Side-chain swaps in a minibinder against a Bacteroides leucine-rich repeat protein

The target was a leucine-rich repeat protein from Bacteroides, represented by this sequence: MTGCKYWGCNSLTDINFSDNITFIDDNAFWECTSLTSMLLPKSIAGIGDNAFTGCTNLTKIYINREEPPFIEKRTFYRTNGELVIYVPKGCKERYKNSETWRTLNIIEME

The starting minibinder had this sequence: QRYRSDALYVKPDGSVVVYLYDEDGEPMPIPIRVEDPEKYDIEAEVEVDEDGNVTLNIYVTPK

Backbone model:
Amino acid sequence: MTGCKYWGCNSLTDINFSDNITFIDDNAFWECTSLTSMLLPKSIAGIGDNAFTGCTNLTKIYINREEPPFIEKRTFYRTNGELVIYVPKGCKERYKNSETWRTLNIIEME
Amino acid sequence: QRYRSDALYVKPDGSVVVYLYDEDGEPMPIPIRVEDPEKYDIEAEVEVDEDGNVTLNIYVTPK
């Protein structure tokens, strides 16, 4: 048995990332079903495959970064069907031009 | 109520694994990365409220 286990606990409701975190790796919050929203710091450069897979109550993600961070095809697989990605003012088209982000519901903050 | 993770582990490549404990006492890894990790103190805390809701706080502060 490897020493690596995924956070699948239904008790995680909130995550506070400080700045300087650059990557959320593969499977980091796999099936965190109590997570409802997330604020990603401007330092975030990428989010791994399946990082939020199965976050079925995740409805809102706020991204402080103007350039779309890297994501994989399954980064938000099986999240809430009403998931909204809030991006900085003026950046919606930049996200919609990304092959990976364009499939998500993108709204500008404010 | 707060918990500090004693299993916070910073690898040389900048990856960090936080081991948090579920209700059965099993550790759960949360992999993240910090650029230039040698420049920072990296800490993780878990807060559990009266309803059993868990908040994960990850602090990356300059040394």

All structures and changes in binding described here were computed, and none was measured.

The first candidate carried R2K/Y3F/E26Q, changing two loop residues and one in strand 3 of the binder, none in lasting contact with the target. Predicted binding stayed about where it was. The new side chains, each similar to the one it replaced, found no steady partners either, and the starting design remained the parent sequence.

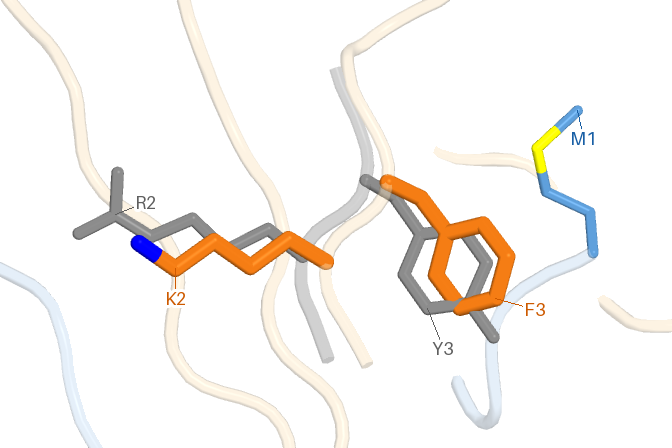
Binder swaps Y3F and R2K near target M1, with old side chains in gray, new ones in orange and target residues in blue. Dashes in these pictures mark polar contacts in a single prediction; the text follows the consensus of the predictions, so the two can differ.

The second candidate was D22T/R33N/Y40N/L56F. Binder R33, in strand 3, had paired its backbone with target T22 and F23 and formed a salt bridge with target D25. Binder Y40 had hydrogen-bonded to target N20, while L56, in strand 5, had paired with target D14 and N16 and rested against I15. Binder D22 had no regular partner. The predicted effect on binding was strongly unfavorable. No reliable complex emerged, so the cause was uncertain, although a short, neutral asparagine could not have preserved the salt bridge.

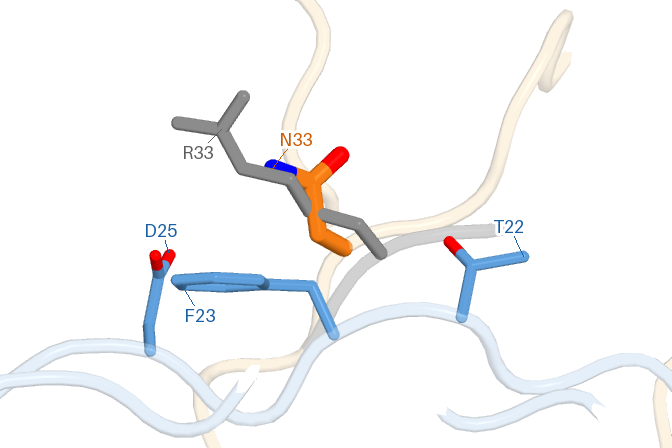
Binder swap R33N with target T22, F23 and D25.

Y3F/A7E changed a loop residue and a strand 1 residue of the binder, neither of which had engaged the target. Set against the parent sequence, its predicted affinity came out about even, and it was not retained. Neither new residue joined the interface. Elsewhere, binder V54 gained contact with target W7 and binder Y40 lost its hydrogen bond to target N20, changes that may have offset each other.

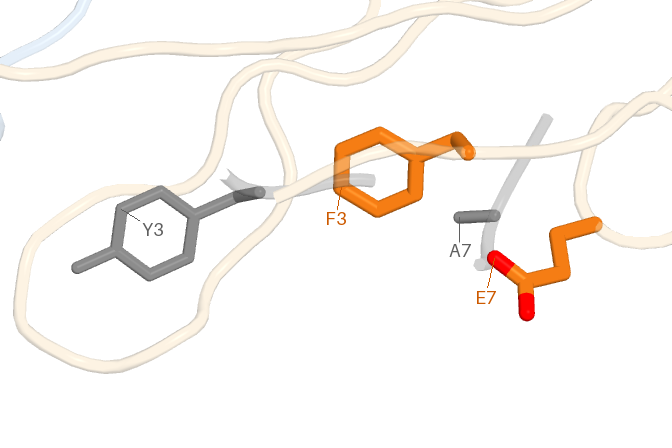
Binder swaps Y3F and A7E, with the old binder laid onto the new pose and no target residue close enough to draw.

R2K/Y3F/I42V combined the earlier loop swaps with a smaller side chain in binder strand 4, all at positions without steady target contacts. This variant gained a great deal of predicted affinity and became the parent sequence. The swapped residues stayed out of the interface, but binder M28 now reached target C32, and binder V34 and E35 took over from Y40 at target N20, through packing and a hydrogen bond respectively. Because R2K/Y3F had appeared in a neutral candidate, I42V was the likeliest contributor, perhaps by adjusting the fold, but it was never tested alone.

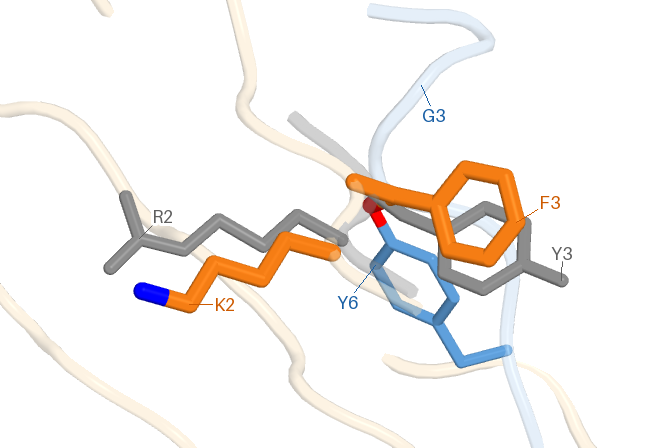
Binder swaps Y3F and R2K with target G3 and Y6.

F3L/L56Y altered a binder loop residue with no steady contact and the strand 5 leucine whose backbone paired with target D14 and N16. When these swaps were put into the binder, predicted affinity fell sharply. The variant could not be placed with confidence. A bulky, polar tyrosine may have fitted poorly where the two backbones needed to lie close together.

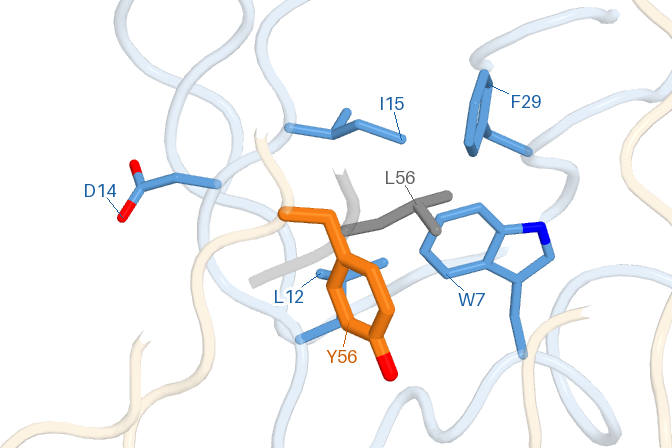
Binder swap L56Y with target W7, L12, D14, I15 and F29.

R33N/A44F/T55L replaced the binder arginine that bridged to target D25, a strand 4 alanine that grazed target C4, and a strand 5 threonine lying against target D14. Its modelled binding fell far short of the parent sequence, and no dependable arrangement of the chains was found. Loss of the salt bridge was again plausible, as were crowding by phenylalanine and a poor match between leucine and the target's aspartate.

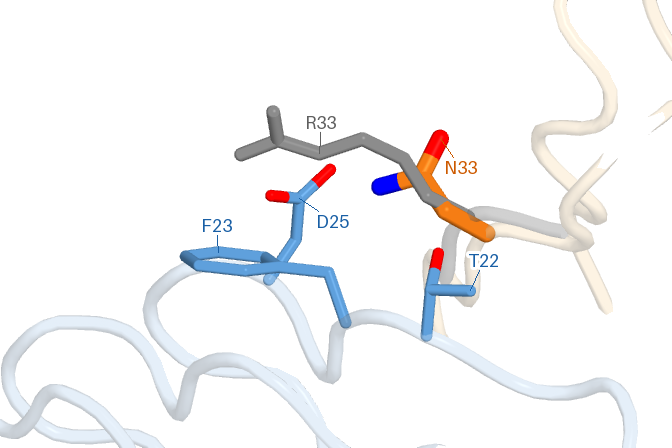
Binder swap R33N beside target T22, F23 and D25.

The next candidate was F3S/L20E/E23K/L56V. Binder L20, in strand 2, had leaned on target L12, and binder L56 had paired with target D14 and N16; the two loop residues had no stable partners. Predicted binding dropped steeply, leaving no trustworthy complex to inspect. Glutamate would have brought a charge to a hydrophobic contact, and valine may have underfilled the space left by leucine.

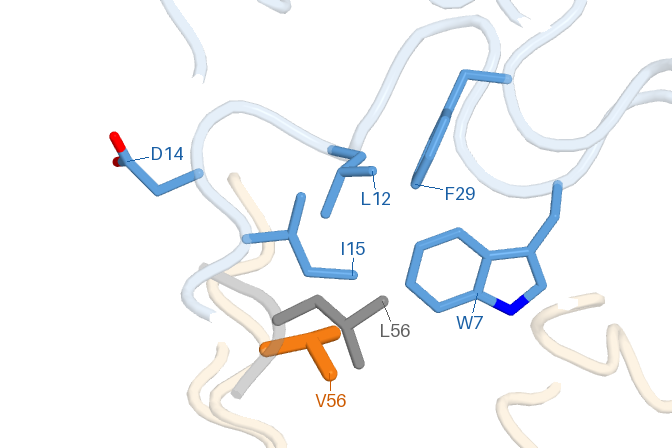
Binder swap L56V with target W7, L12, D14, I15 and F29.

P31A/V34T/V60I changed three interface residues of the binder. P31 had paired its backbone with target D25 and touched target A28, V34 had met target N20, and V60 had lain against target S18, N20 and I21. The computed effect on binding was highly unfavorable. With no credible bound structure, the loss could not be assigned, but it suggested that even modest changes of shape and polarity were poorly tolerated here in combination.

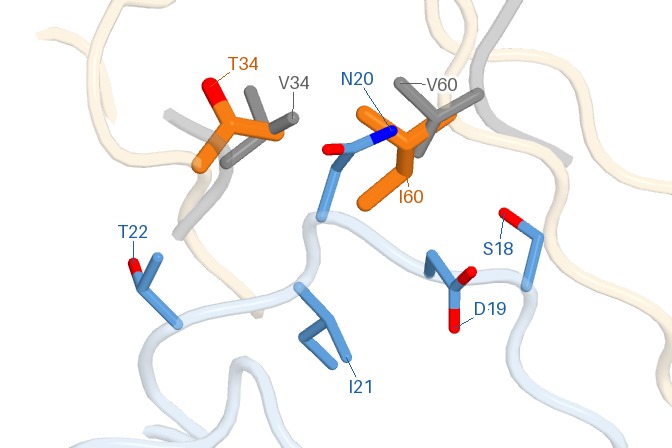
Binder swaps V60I and V34T with target S18, D19, N20, I21 and T22.

In V34E/Y40P/G52Y, the binder valine against target N20 was replaced along with two residues that only brushed the target, Y40 at target N20 and G52 at target S11. Predicted affinity came out far behind that of the parent sequence, and the binding geometry was unresolved. Proline removes a backbone hydrogen-bond donor and tyrosine lacks glycine's flexibility, so the binder's own strands may have suffered.

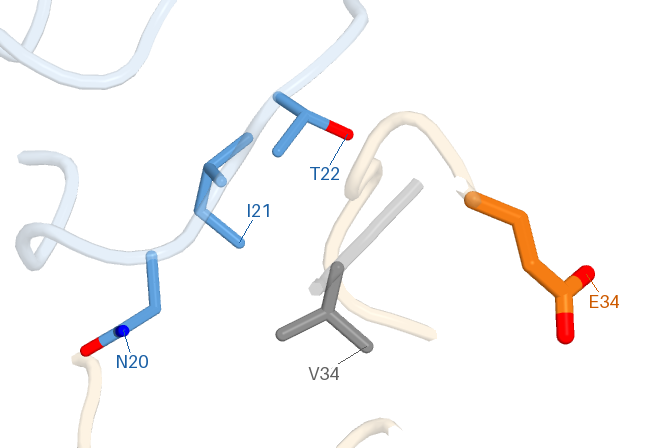
Binder swap V34E with target N20, I21 and T22, the variant laid onto the earlier design's pose.

M28I/R33K/V60I preserved each residue's general character. Binder M28 had touched target C9 and C32, R33 had engaged target T22, F23 and D25, and V60 had met target S18, N20 and I21. The variant lost predicted affinity heavily. Binder K33 kept the backbone bonds and salt bridge but no longer packed against target D25, and binder I28 exchanged target C32 for G8. Binder I60 hydrogen-bonded to target S18, while binder V34 left target N20. Positive charge alone may not have substituted for arginine's shape, though either isoleucine could also have been responsible.

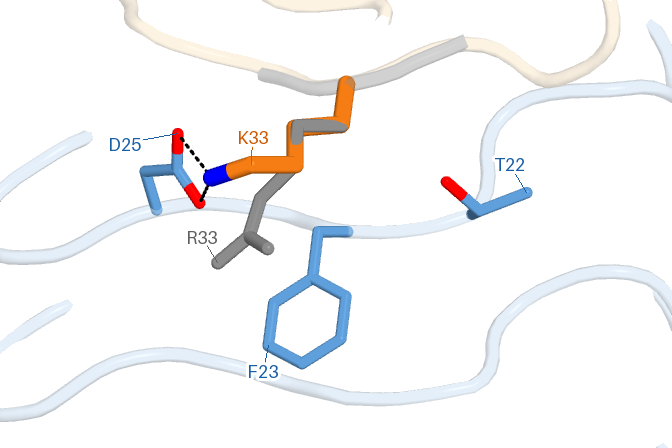
Binder swap R33K with target T22, F23 and D25.

V34I/V46M/L56Y/N57G involved binder V34, against target N20; binder V46, with no steady contact; binder L56, paired with target D14 and N16; and binder N57, hydrogen-bonded to target N16. With these swaps in place, expected affinity fell a long way. No well-defined complex was obtained. Tyrosine at position 56 again accompanied a loss, and glycine beside it may have loosened strand 5 as well as removing a polar side chain.

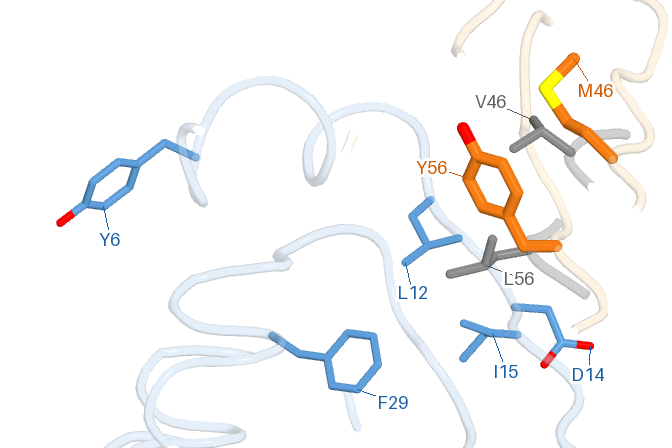
Binder swaps L56Y and V46M with target Y6, L12, D14, I15 and F29.

Y19I/Y40S/V60Y replaced two binder tyrosines that had skimmed target C4 and N20, respectively, and the valine seated against target S18, N20 and I21. Its predicted binding greatly underperformed that of the parent sequence. Its position on the target was uncertain, but an aromatic ring may have been too large for the valine's site, consistent with the earlier losses involving V60I.

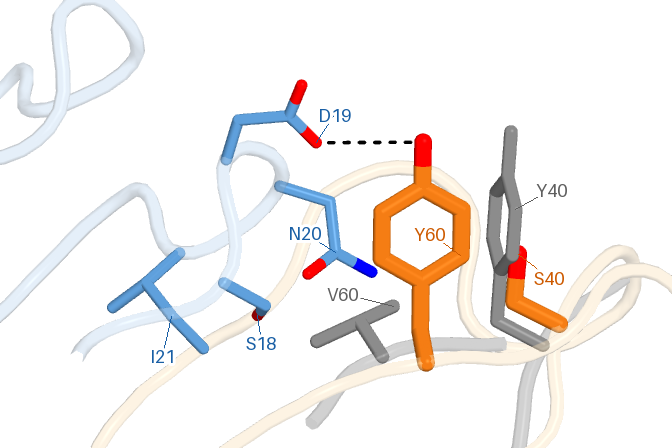
Binder swaps V60Y and Y40S with target S18, D19, N20 and I21.

In D6G/E35D/Y59L, the most engaged residue was binder E35, which had hydrogen-bonded to target N20 and lain against N20 and T22. Binder Y59 had grazed target S18, and binder D6 had no lasting contact. Modelled binding went down markedly, and the binder shifted on the target. Its D35 kept the backbone pairing with target N20 but lost the other contacts there, possibly for lack of reach. Binder M28, V34 and V60 lost their packing against target C32, N20 and S18, respectively, although binder Y40 returned to N20.

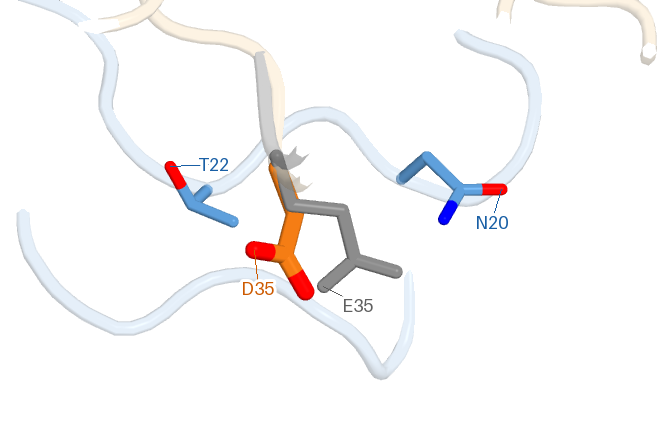
Binder swap E35D with target N20 and T22.

R33E/E35D/Y40L reversed the binder charge facing target D25, shortened the glutamate at target N20 and T22, and replaced the tyrosine at the edge of target N20. The predicted effect was severely unfavorable. Binder E33 kept its backbone pairing but placed a negative charge near target D25, probably turning attraction into repulsion. Binder D35 again lacked the extra hydrogen bond to target N20. Binder L40 settled against that asparagine, while packing against target C32 and S18 was lost.

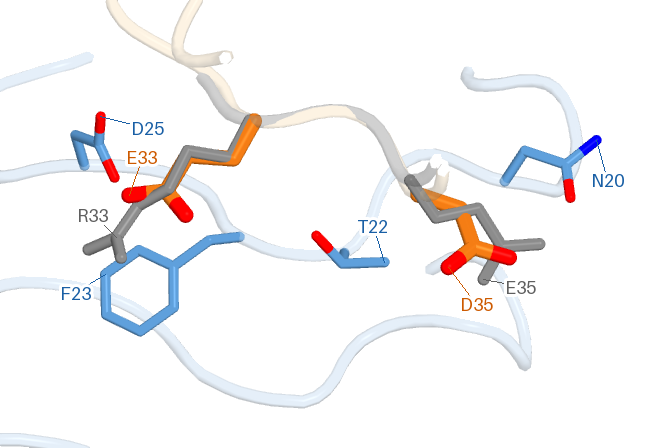
Binder swaps R33E and E35D with target N20, T22, F23 and D25.

D6H/D22M removed two binder aspartates, one in strand 1 without a steady partner and one in strand 2 that lightly touched target Y6, W7 and G8. Its predicted affinity came out ahead, and it became the parent sequence. Binder H6 made no steady contact, and M22 only grazed target W7 and S11. Binder M28 gained target F29 and binder Y40 regained target N20, while binder E35 lost a hydrogen bond to N20 and binder V60 its packing against target S18. These mixed changes did not clearly explain the gain.

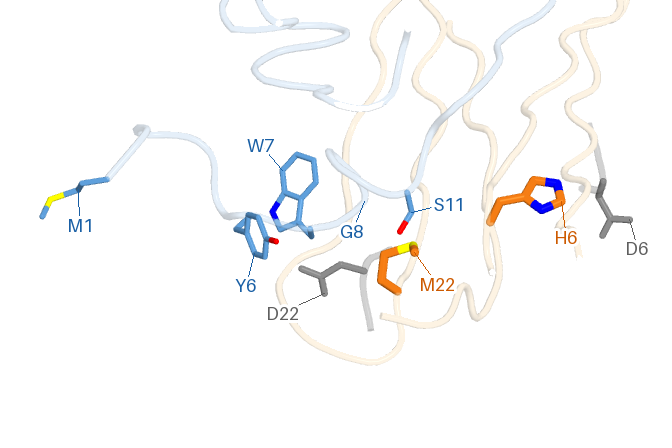
Binder swaps D22M and D6H with target M1, Y6, W7, G8 and S11.

F3Y/M22D/E26Q/P37V restored two starting residues and changed two others. Binder M22 had brushed target W7 and S11, and binder E26 had brushed target K5 and W7; the binder's F3 and P37 had no regular contacts. The variant gained predicted affinity and was carried forward as the parent sequence. Contacts gathered around target W7: binder D22 lay against it, Q26 made a backbone hydrogen bond to it, and Y3 touched it lightly, while V37 stayed clear of the target. Binder E35 moved its backbone bonding from target N20 to T22, binder V60 gained a backbone bond to N20, and binder M28 left target F29 and C32. Closer engagement of the tryptophan plausibly helped, though no single swap could be credited, and E26Q had earlier been part of a neutral candidate.

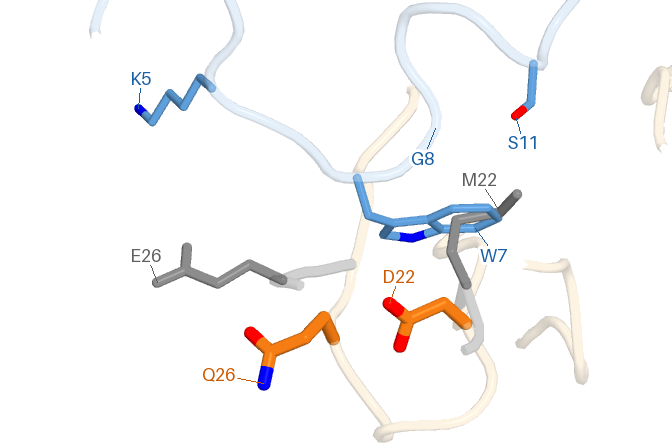
Binder swaps M22D and E26Q with target K5, W7, G8 and S11.

Y3F/M28I/I30V/R33A fell mainly on binder strand 3, where M28 had covered target Y6, W7 and G8, I30 had met target F29, and R33 had held target T22, F23 and D25. Binder Y3 had just reached target W7. Once these swaps were introduced, computed affinity fell substantially. Binder A33 retained the backbone bonds but lost the packing and salt bridge, and I28 touched only target C9. Binder V30 still met target F29, whereas F3 had no steady contact. Binder L20 and Q26 also lost their bonds to target W7, and binder P29 left target Y6, so weakening at both the aromatic loop and the aspartate probably contributed.

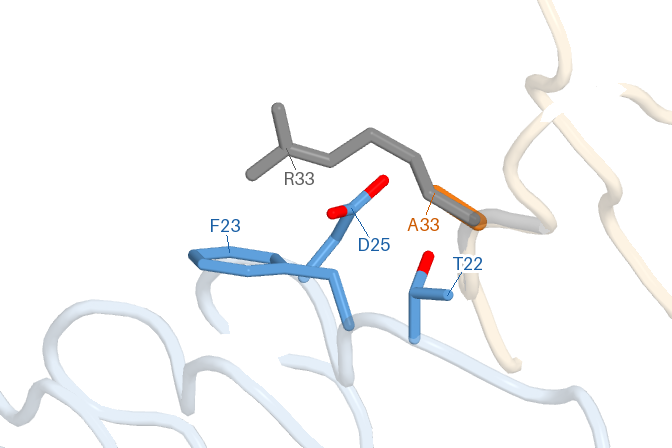
Binder swap R33A with target T22, F23 and D25.

The best design was therefore the sixteenth candidate, which differed from the start by R2K/D6H/E26Q/P37V/I42V and was predicted to bind far better, with a confidently modelled interface. Its sequence was: QKYRSHALYVKPDGSVVVYLYDEDGQPMPIPIRVEDVEKYDVEAEVEVDEDGNVTLNIYVTPK

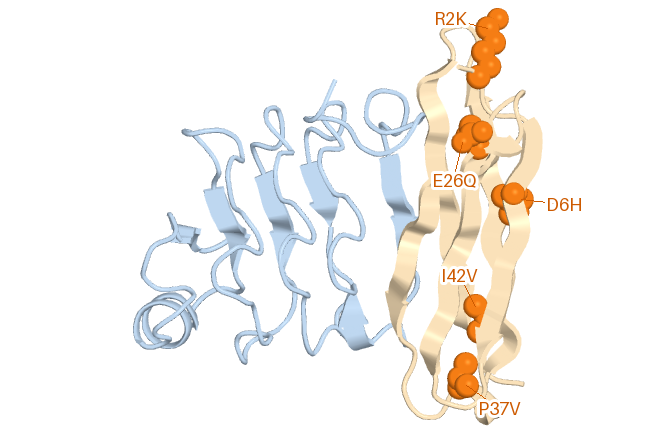
The whole final complex, with the target in pale blue, the binder in pale orange and side chains that differ from the start as orange spheres.

Overall, the predictions favored a binder that paired two strands with the target's backbone. In strand 5, binder V54, L56, I58 and V60 ran along target S11 to I21, with T55 against target D14 and N57 hydrogen-bonded to target N16. Aliphatic side chains of the original size appeared to suit this edge, particularly leucine at 56 and valine at 60. In strand 3, binder P31 and R33 paired with target T22, F23 and D25, while binder I30 and I32 supplied hydrophobic contact with target F29 and I21. Arginine at 33 offered both packing and a positive charge for the target's aspartate. The favored design also kept valine at 34 and glutamate at 35 near target I21 and T22, and surrounded target W7 with binder Q1, L20, D22, Q26 and the long, flexible M28.

The predictions disfavored every candidate that replaced binder R33 or V34, made position 56 aromatic or smaller, enlarged V60, shortened E35 or put isoleucine at 28, although each of these swaps came with others. The gains all came from swaps at the margin of the interface or away from it, which left the central pairing residues unchanged.